# Side-chain changes in a minibinder against ribosomal RNA large subunit methyltransferase H

A phenylalanine in a loop, close to a helix bearing both greasy and charged side chains, marks this site on ribosomal RNA large subunit methyltransferase H from Bacillota. Every structure and outcome here comes from computational prediction, and none has been measured at the bench.

Target sequence: MNITIISVGKIKEKYLRDAVNYYTQRLSKCSSLQIIELPDEKTPDNASLKDEIKIKEKEGSNILRNIKADMYVIALDLKGVMLSSKELSNYINKLQINGNNNLSFIIGGSLGLSSEVLKRADYSLCFSKMTFPHQLFKVILLEQICRNFRASN

Starting binder: SRRARERGIARDMLAALDRIFELDYLIYEALLRNTPDSRREVARLQAEMDRQLERFRRLLESL

This is the structural model for those sequences.
Amino acid sequence: MNITIISVGKIKEKYLRDAVNYYTQRLSKCSSLQIIELPDEKTPDNASLKDEIKIKEKEGSNILRNIKADMYVIALDLKGVMLSSKELSNYINKLQINGNNNLSFIIGGSLGLSSEVLKRADYSLCFSKMTFPHQLFKVILLEQICRNFRASN
Amino acid sequence: SRRARERGIARDMLAALDRIFELDYLIYEALLRNTPDSRREVARLQAEMDRQLERFRRLLESL
Repeated sequence: MNITIISVGKIKEKYLRDAVNYYTQRLSKCSSLQIIELPDEKTPDNASLKDEIKIKEKEGSNILRNIKADMYVIALDLKGVMLSSKELSNYINKLQINGNNNLSFIIGGSLGLSSEVLKRADYSLCFSKMTFPHQLFKVILLEQICRNFRASN
Repeated sequence: SRRARERGIARDMLAALDRIFELDYLIYEALLRNTPDSRREVARLQAEMDRQLERFRRLLESL
């Protein structure tokens, strides 16, 4: 199974970067893993709603350029379905059984995902209701994926 | 042994992340209620979140 994680923004804290490296190494033993880290756009403190939409659209265009046509796209979005760890593992297993061997997970910037990214997504997953540090999403996602492939050893 | 120690650390890292994931949901629900009691609950839950993040950091550094 091929897994691509596309995220907007950089992980600034060293221990979170180290955690990403730890889970990336473990997951790479069981699957093809690619991590694409895209730059976020600066959001002015006094940004209008129109300014925010334009920022999301620019980030979204960059995301979409990195999505292949054969990818099953899972967007992390507040309006998505909230799954337990077991439910997420079952969902990924079902995708694999159904022949979806090229998955992508999309983590937007601080403003969220553009409507065009959400329209492209095949599924929307809610990881957090707003309290996670944005940088932690990548770590938790990698850990949840690692759980899914543990039995293949 | 080294392998047994590493498996123990990995298990504890998993438990910390599971708790962090649960705390995120609980904090969000408390924020939606927005009462003096729920704001005190948010403060307590946030303190536990900070402790779990620190625990995770220390576990990772011990590998």

The binder has 63 residues and two helices. The first runs past target Y22, Y23, E143 and R147 to the loop spanning F127 to F132. The second lies against target Y15, A19, L136 and V139. Each step alters the best design so far, called the template.

## Step 1: D to I at position 24, Y to R at position 28

In the first helix, binder D24 hydrogen-bonds to target S128 and T131, while Y28 rests on target K129. With both replaced, the design ranks worse. It has no reliable pose, and the cost of losing a polar group cannot be separated from that of losing a ring.

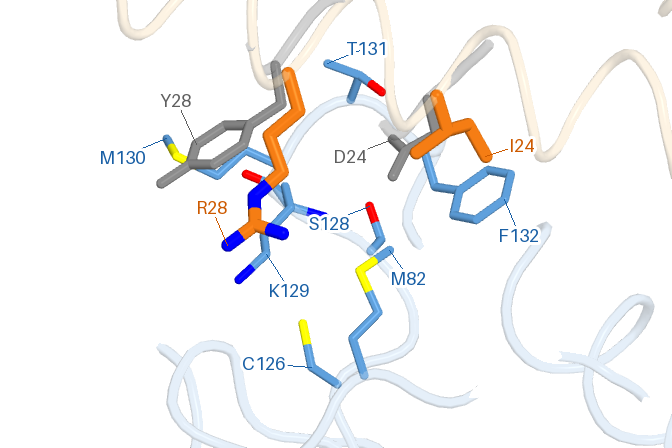
D to I at 24 and Y to R at 28, overlaid on the template's pose near target S128, K129 and T131, with old side chains gray, new ones orange and target residues blue. Only one of the repeated predictions is pictured each time, with dashes for its possible hydrogen bonds; only those that persist from model to model count as bonds in the text.

## Step 2: D to T at position 18

Binder D18, midway along the first helix, forms a salt bridge with target R147 but lies near the like charge of E143. Predicted affinity falls with threonine. The placement becomes uncertain, suggesting that the bridge is worth more than the repulsion costs.

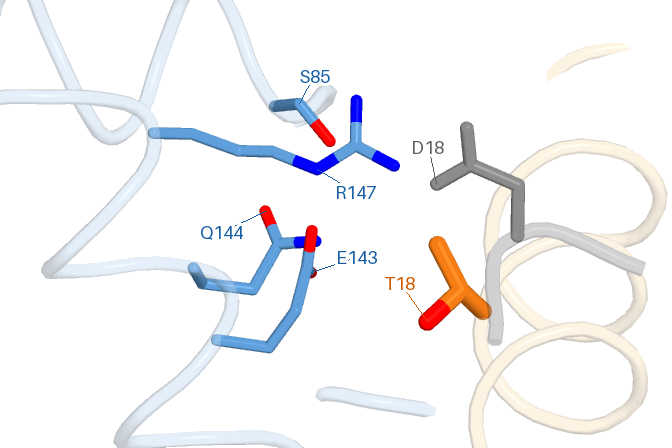
D to T at 18, beside target E143 and R147.

## Step 3: F to L at position 21

The ring of binder F21, in the first helix, lies against target F127. Leucine ranks better and enters the template. It contacts target I140 instead, so a smaller, branched side chain may fit more comfortably against the target helix.

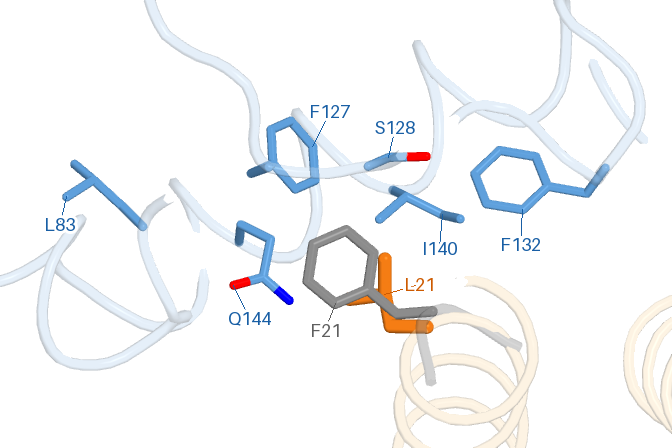
F to L at 21, among target F127, F132 and I140.

## Step 4: Y to I at position 28, L to M at position 63

Binder Y28 touches target K129, and the terminal L63 touches target Y22. Predicted binding is much weaker after these changes. No dependable pose emerges, and either end of the interface could be responsible.

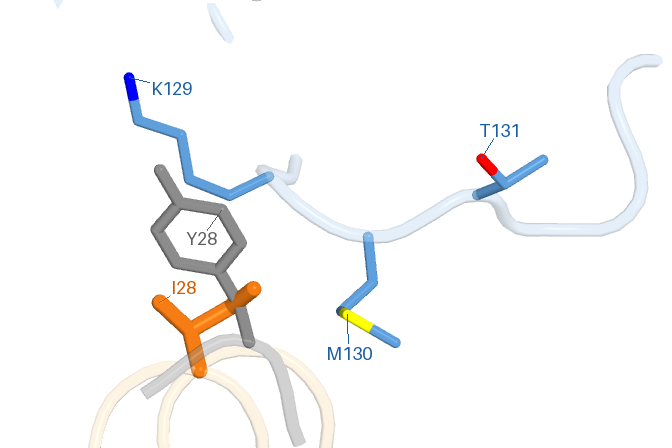
Y to I at 28, near target K129, M130 and T131.

## Step 5: D to I at position 24

In this template, binder D24 hydrogen-bonds to target S128 and T131 and to the backbone from K129 through T131. Predicted affinity falls sharply. The variant cannot be placed with confidence. Isoleucine's side chain accepts no hydrogen bonds, which probably leaves the loop's polar groups without a partner.

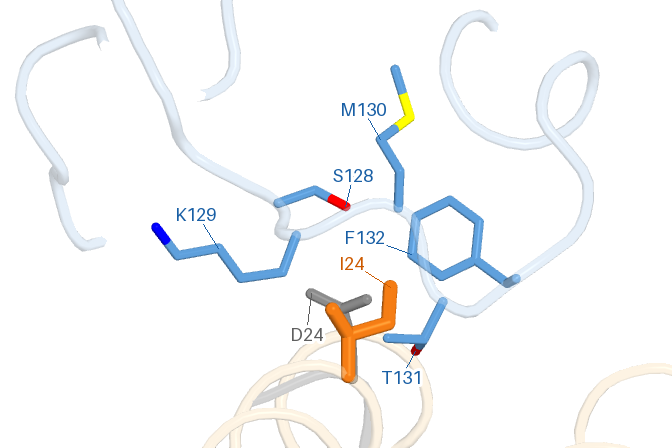
D to I at 24, overlaid on the template's pose beside target S128 through F132.

## Step 6: R to K at position 7

Binder R7, early in the first helix, has no consistent target contact. The ranking is essentially unchanged, and the template keeps arginine. Lysine preserves the charge and likewise finds no steady partner.

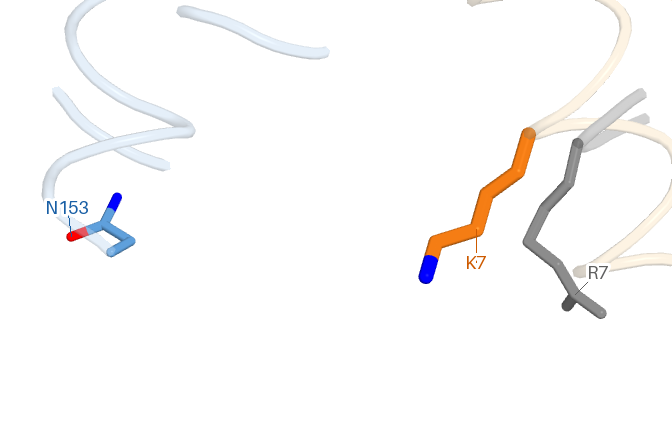
R to K at 7, with target N153.

## Step 7: Y to R at position 28

Binder Y28 leans on target K129. The arginine variant is far inferior by the score. Its pose is unresolved, but exchanging an aromatic surface for a positive charge beside a lysine is plausibly unfavorable.

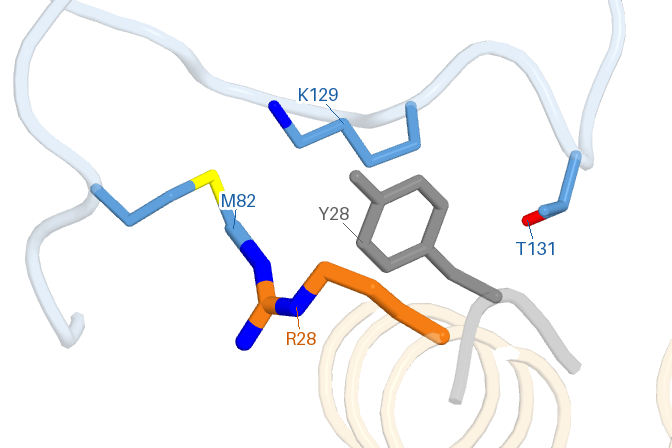
Y to R at 28, near target M82, K129 and T131.

## Step 8: L to Y at position 53

On the second helix, binder L53 only grazes target P133 and L136. The modelled interaction gets much weaker with tyrosine. There is no trustworthy pose to inspect, though the ring may be too bulky here. A light contact need not mean spare room.

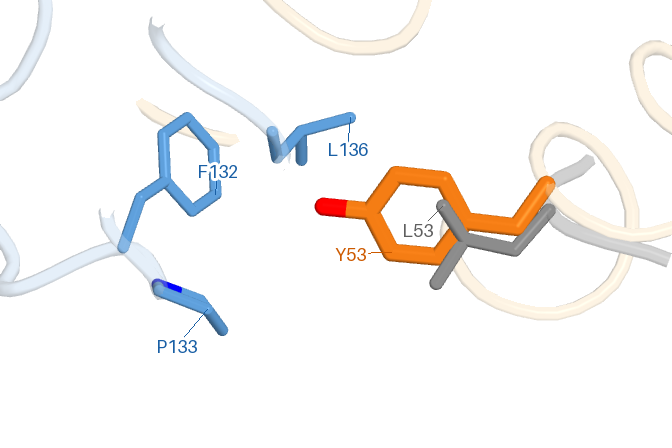
L to Y at 53, beside target P133 and L136.

## Step 9: L to V at position 60

Binder L60, late in the second helix, sits against target Y15, D18 and A19. Predicted affinity rises greatly, and valine is carried forward. V60 keeps the same partners, while binder F56 gains contact with target L136. The shorter side chain may let the helix settle closer.

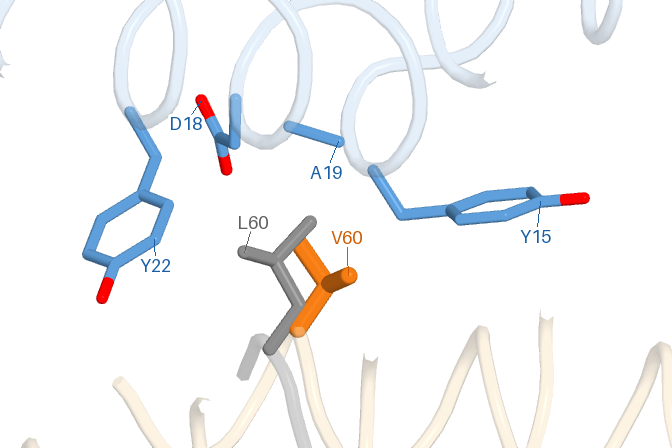
L to V at 60, against target Y15, D18 and A19.

## Step 10: Y to R at position 28

With V60 in the template, binder Y28 still rests on target K129. Arginine ranks worse. It does reach K129, but binder D24 loses its hydrogen bond to target S128, and binder Y25 leaves target M82. The tyrosine seems to help seat its neighbors.

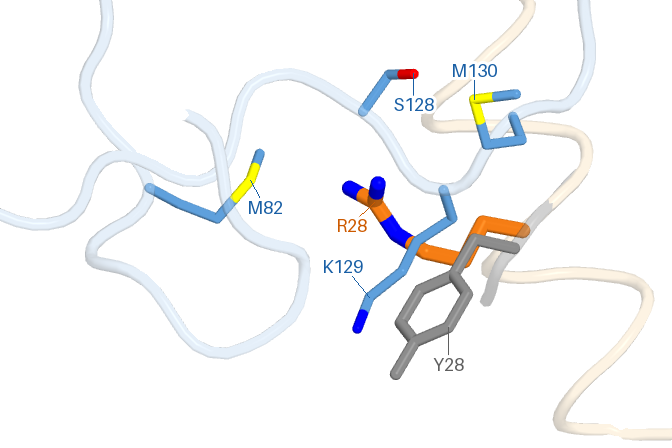
Y to R at 28, with target M82, S128 and K129.

## Step 11: D to I at position 18, L to K at position 45

Binder D18 pairs with target R147, whereas L45 in the second helix makes no regular contact. Predicted binding is far weaker for the pair of changes. No convincing pose remains. The missing salt bridge is a likely cause, given step 2, but lysine might also disturb the binder's own fold.

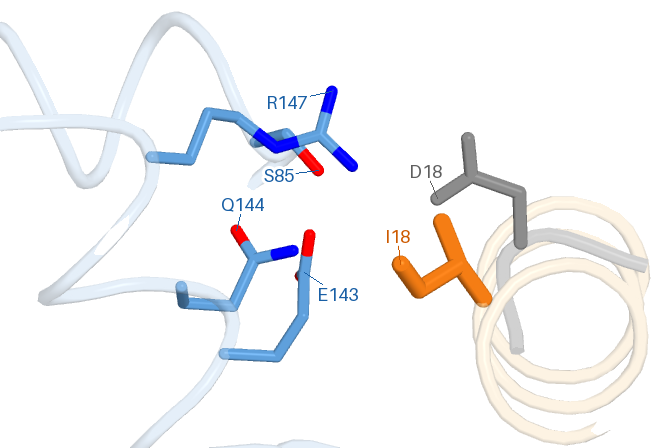
D to I at 18, near target E143 and R147.

## Step 12: L to S at position 14, M to L at position 49

Binder L14, in the first helix, lies against target E143, while M49, in the second, has no stable target partner. This variant is superior by the score, and both changes join the template.

S14 hydrogen-bonds to E143, plausibly suiting a carboxylate better than leucine does. Binder A10 gains target Y22, although D24 loses some loop contacts and F56 loses target L136. L49 still has no steady contact, but neither change is tested alone, so the credit stays with the pair.

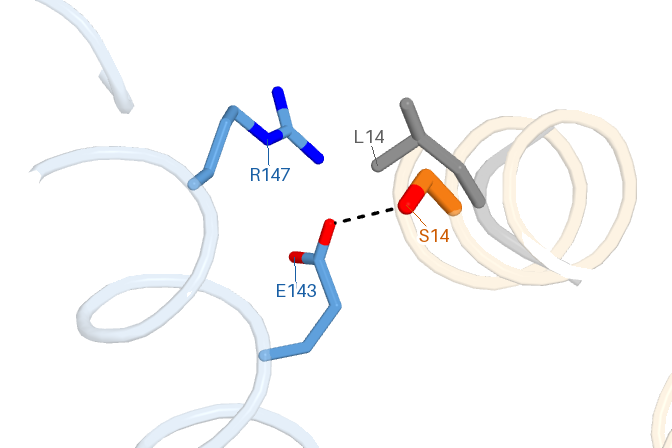
L to S at 14, beside target E143 and R147.

## Step 13: S to F at position 14, I to M at position 20

Binder S14 hydrogen-bonds to target E143, and I20, further along the helix, presses against target F132. The design ranks far worse with both replaced. F14 touches E143 and R147 without that hydrogen bond, and M20 only brushes F132, which binder L49 now contacts. Either the lost polar pairing or the looser packing could explain the drop.

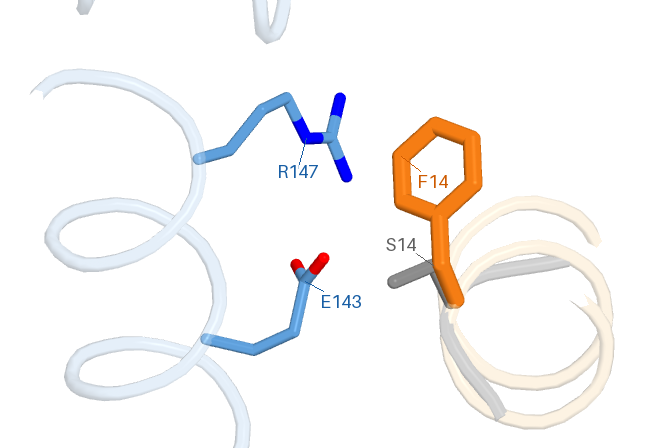
S to F at 14, beside target E143 and R147.

## Step 14: I to K at position 27

Binder I27, late in the first helix, contacts target M130. Predicted affinity holds about level, and isoleucine stays. Lysine also meets M130, probably through the hydrocarbon part of its side chain.

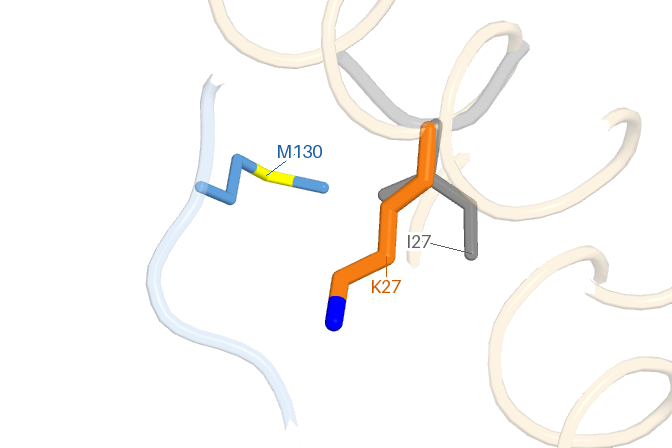
I to K at 27, next to target M130.

## Step 15: R to N at position 3, Y to M at position 28

Binder R3 just reaches target N153, while Y28 covers target K129 and M130. The modelled interaction gets weaker. N3 has no lasting contact. M28 keeps both partners, but binder Y25 again loses target M82. That echo of step 10 points toward the missing ring, without clearing position 3.

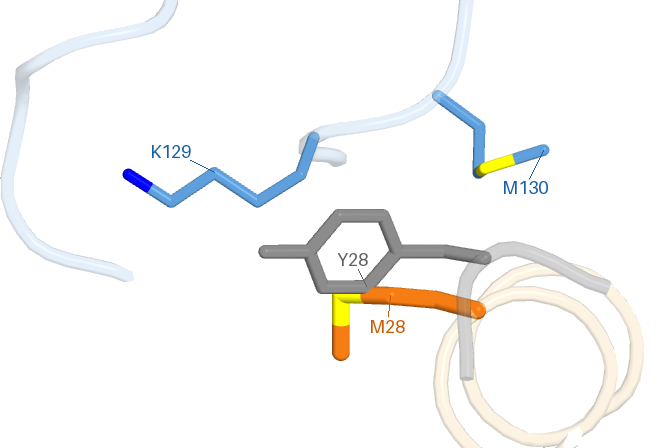
Y to M at 28, against target K129 and M130.

## Step 16: I to L at position 27

Binder I27 lies against target M130. Leucine ranks about the same and is not adopted. It preserves the contact, as lysine does, suggesting that this position is undemanding about shape.

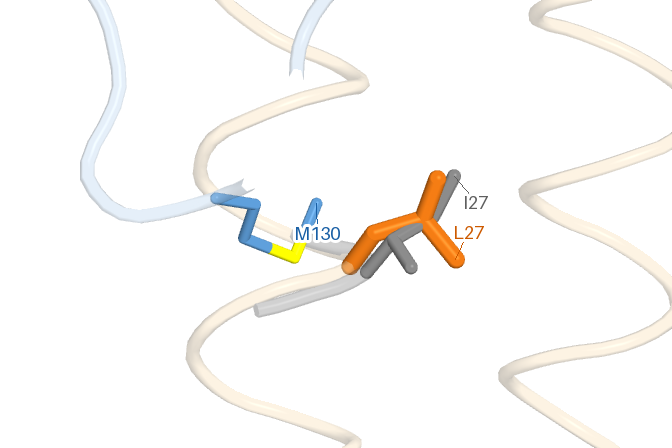
I to L at 27, next to target M130.

## Step 17: M to I at position 13, Y to V at position 28

In the first helix, binder M13 spans target Y22 and Y23, and Y28 meets target K129 and M130. Predicted binding is weaker, so the template stands. I13 loses Y22 and scarcely reaches Y23. V28 retains its partners, while binder F56 trades target A19 for L16. Both replacements may be too short, though their effects cannot be separated.

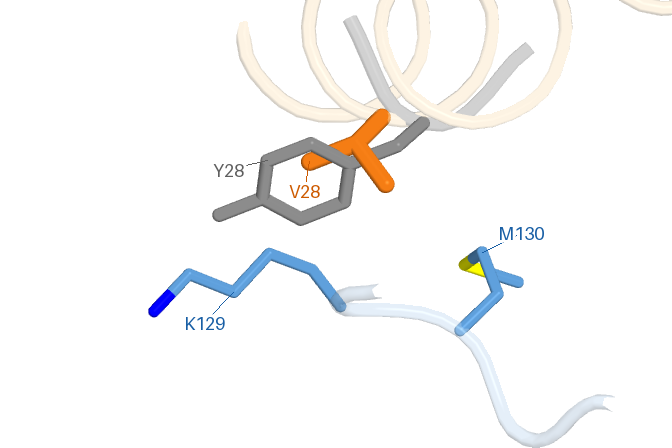
Y to V at 28, against target K129 and M130.

## The best design and what this target wants

The best design is the template from step 12, which ranks far better than the start. It carries F to L at position 21, L to V at position 60, L to S at position 14 and M to L at position 49, and its interface is predicted with confidence.

Final binder: SRRARERGIARDMSAALDRILELDYLIYEALLRNTPDSRREVARLQAELDRQLERFRRLVESL

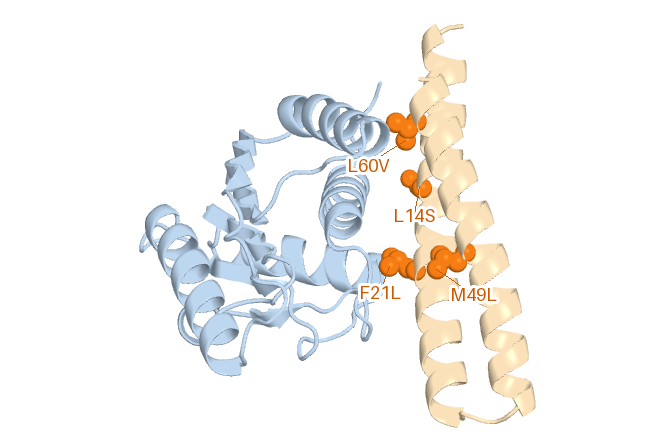
The whole final complex, with the target pale blue, the binder pale orange and side chains that differ from the start as orange spheres.

The predictions favor a first helix with well-placed polar groups: aspartate at 24 for the target loop around S128, and aspartate at 18 for target R147. Serine at 14 appears to suit target E143, though that evidence comes from paired changes. Tyrosine is preferred at 28, against target K129 and M130, and every variant replacing it ranks lower.

Among the hydrophobic contacts, modest size is favored: leucine at 21 against target I140, and valine at 60 against target Y15, D18 and A19. Binder M13 on target Y22 and Y23, and binder I20 on target F132, seem worth keeping, although neither is tested alone. Binder F56 adds packing on the second helix but is never varied. Positions 7 and 27 tolerate the replacements tried.

The predictions argue against removing either aspartate, placing arginine at 28 beside the target's lysine, or putting a bulky tyrosine at 53.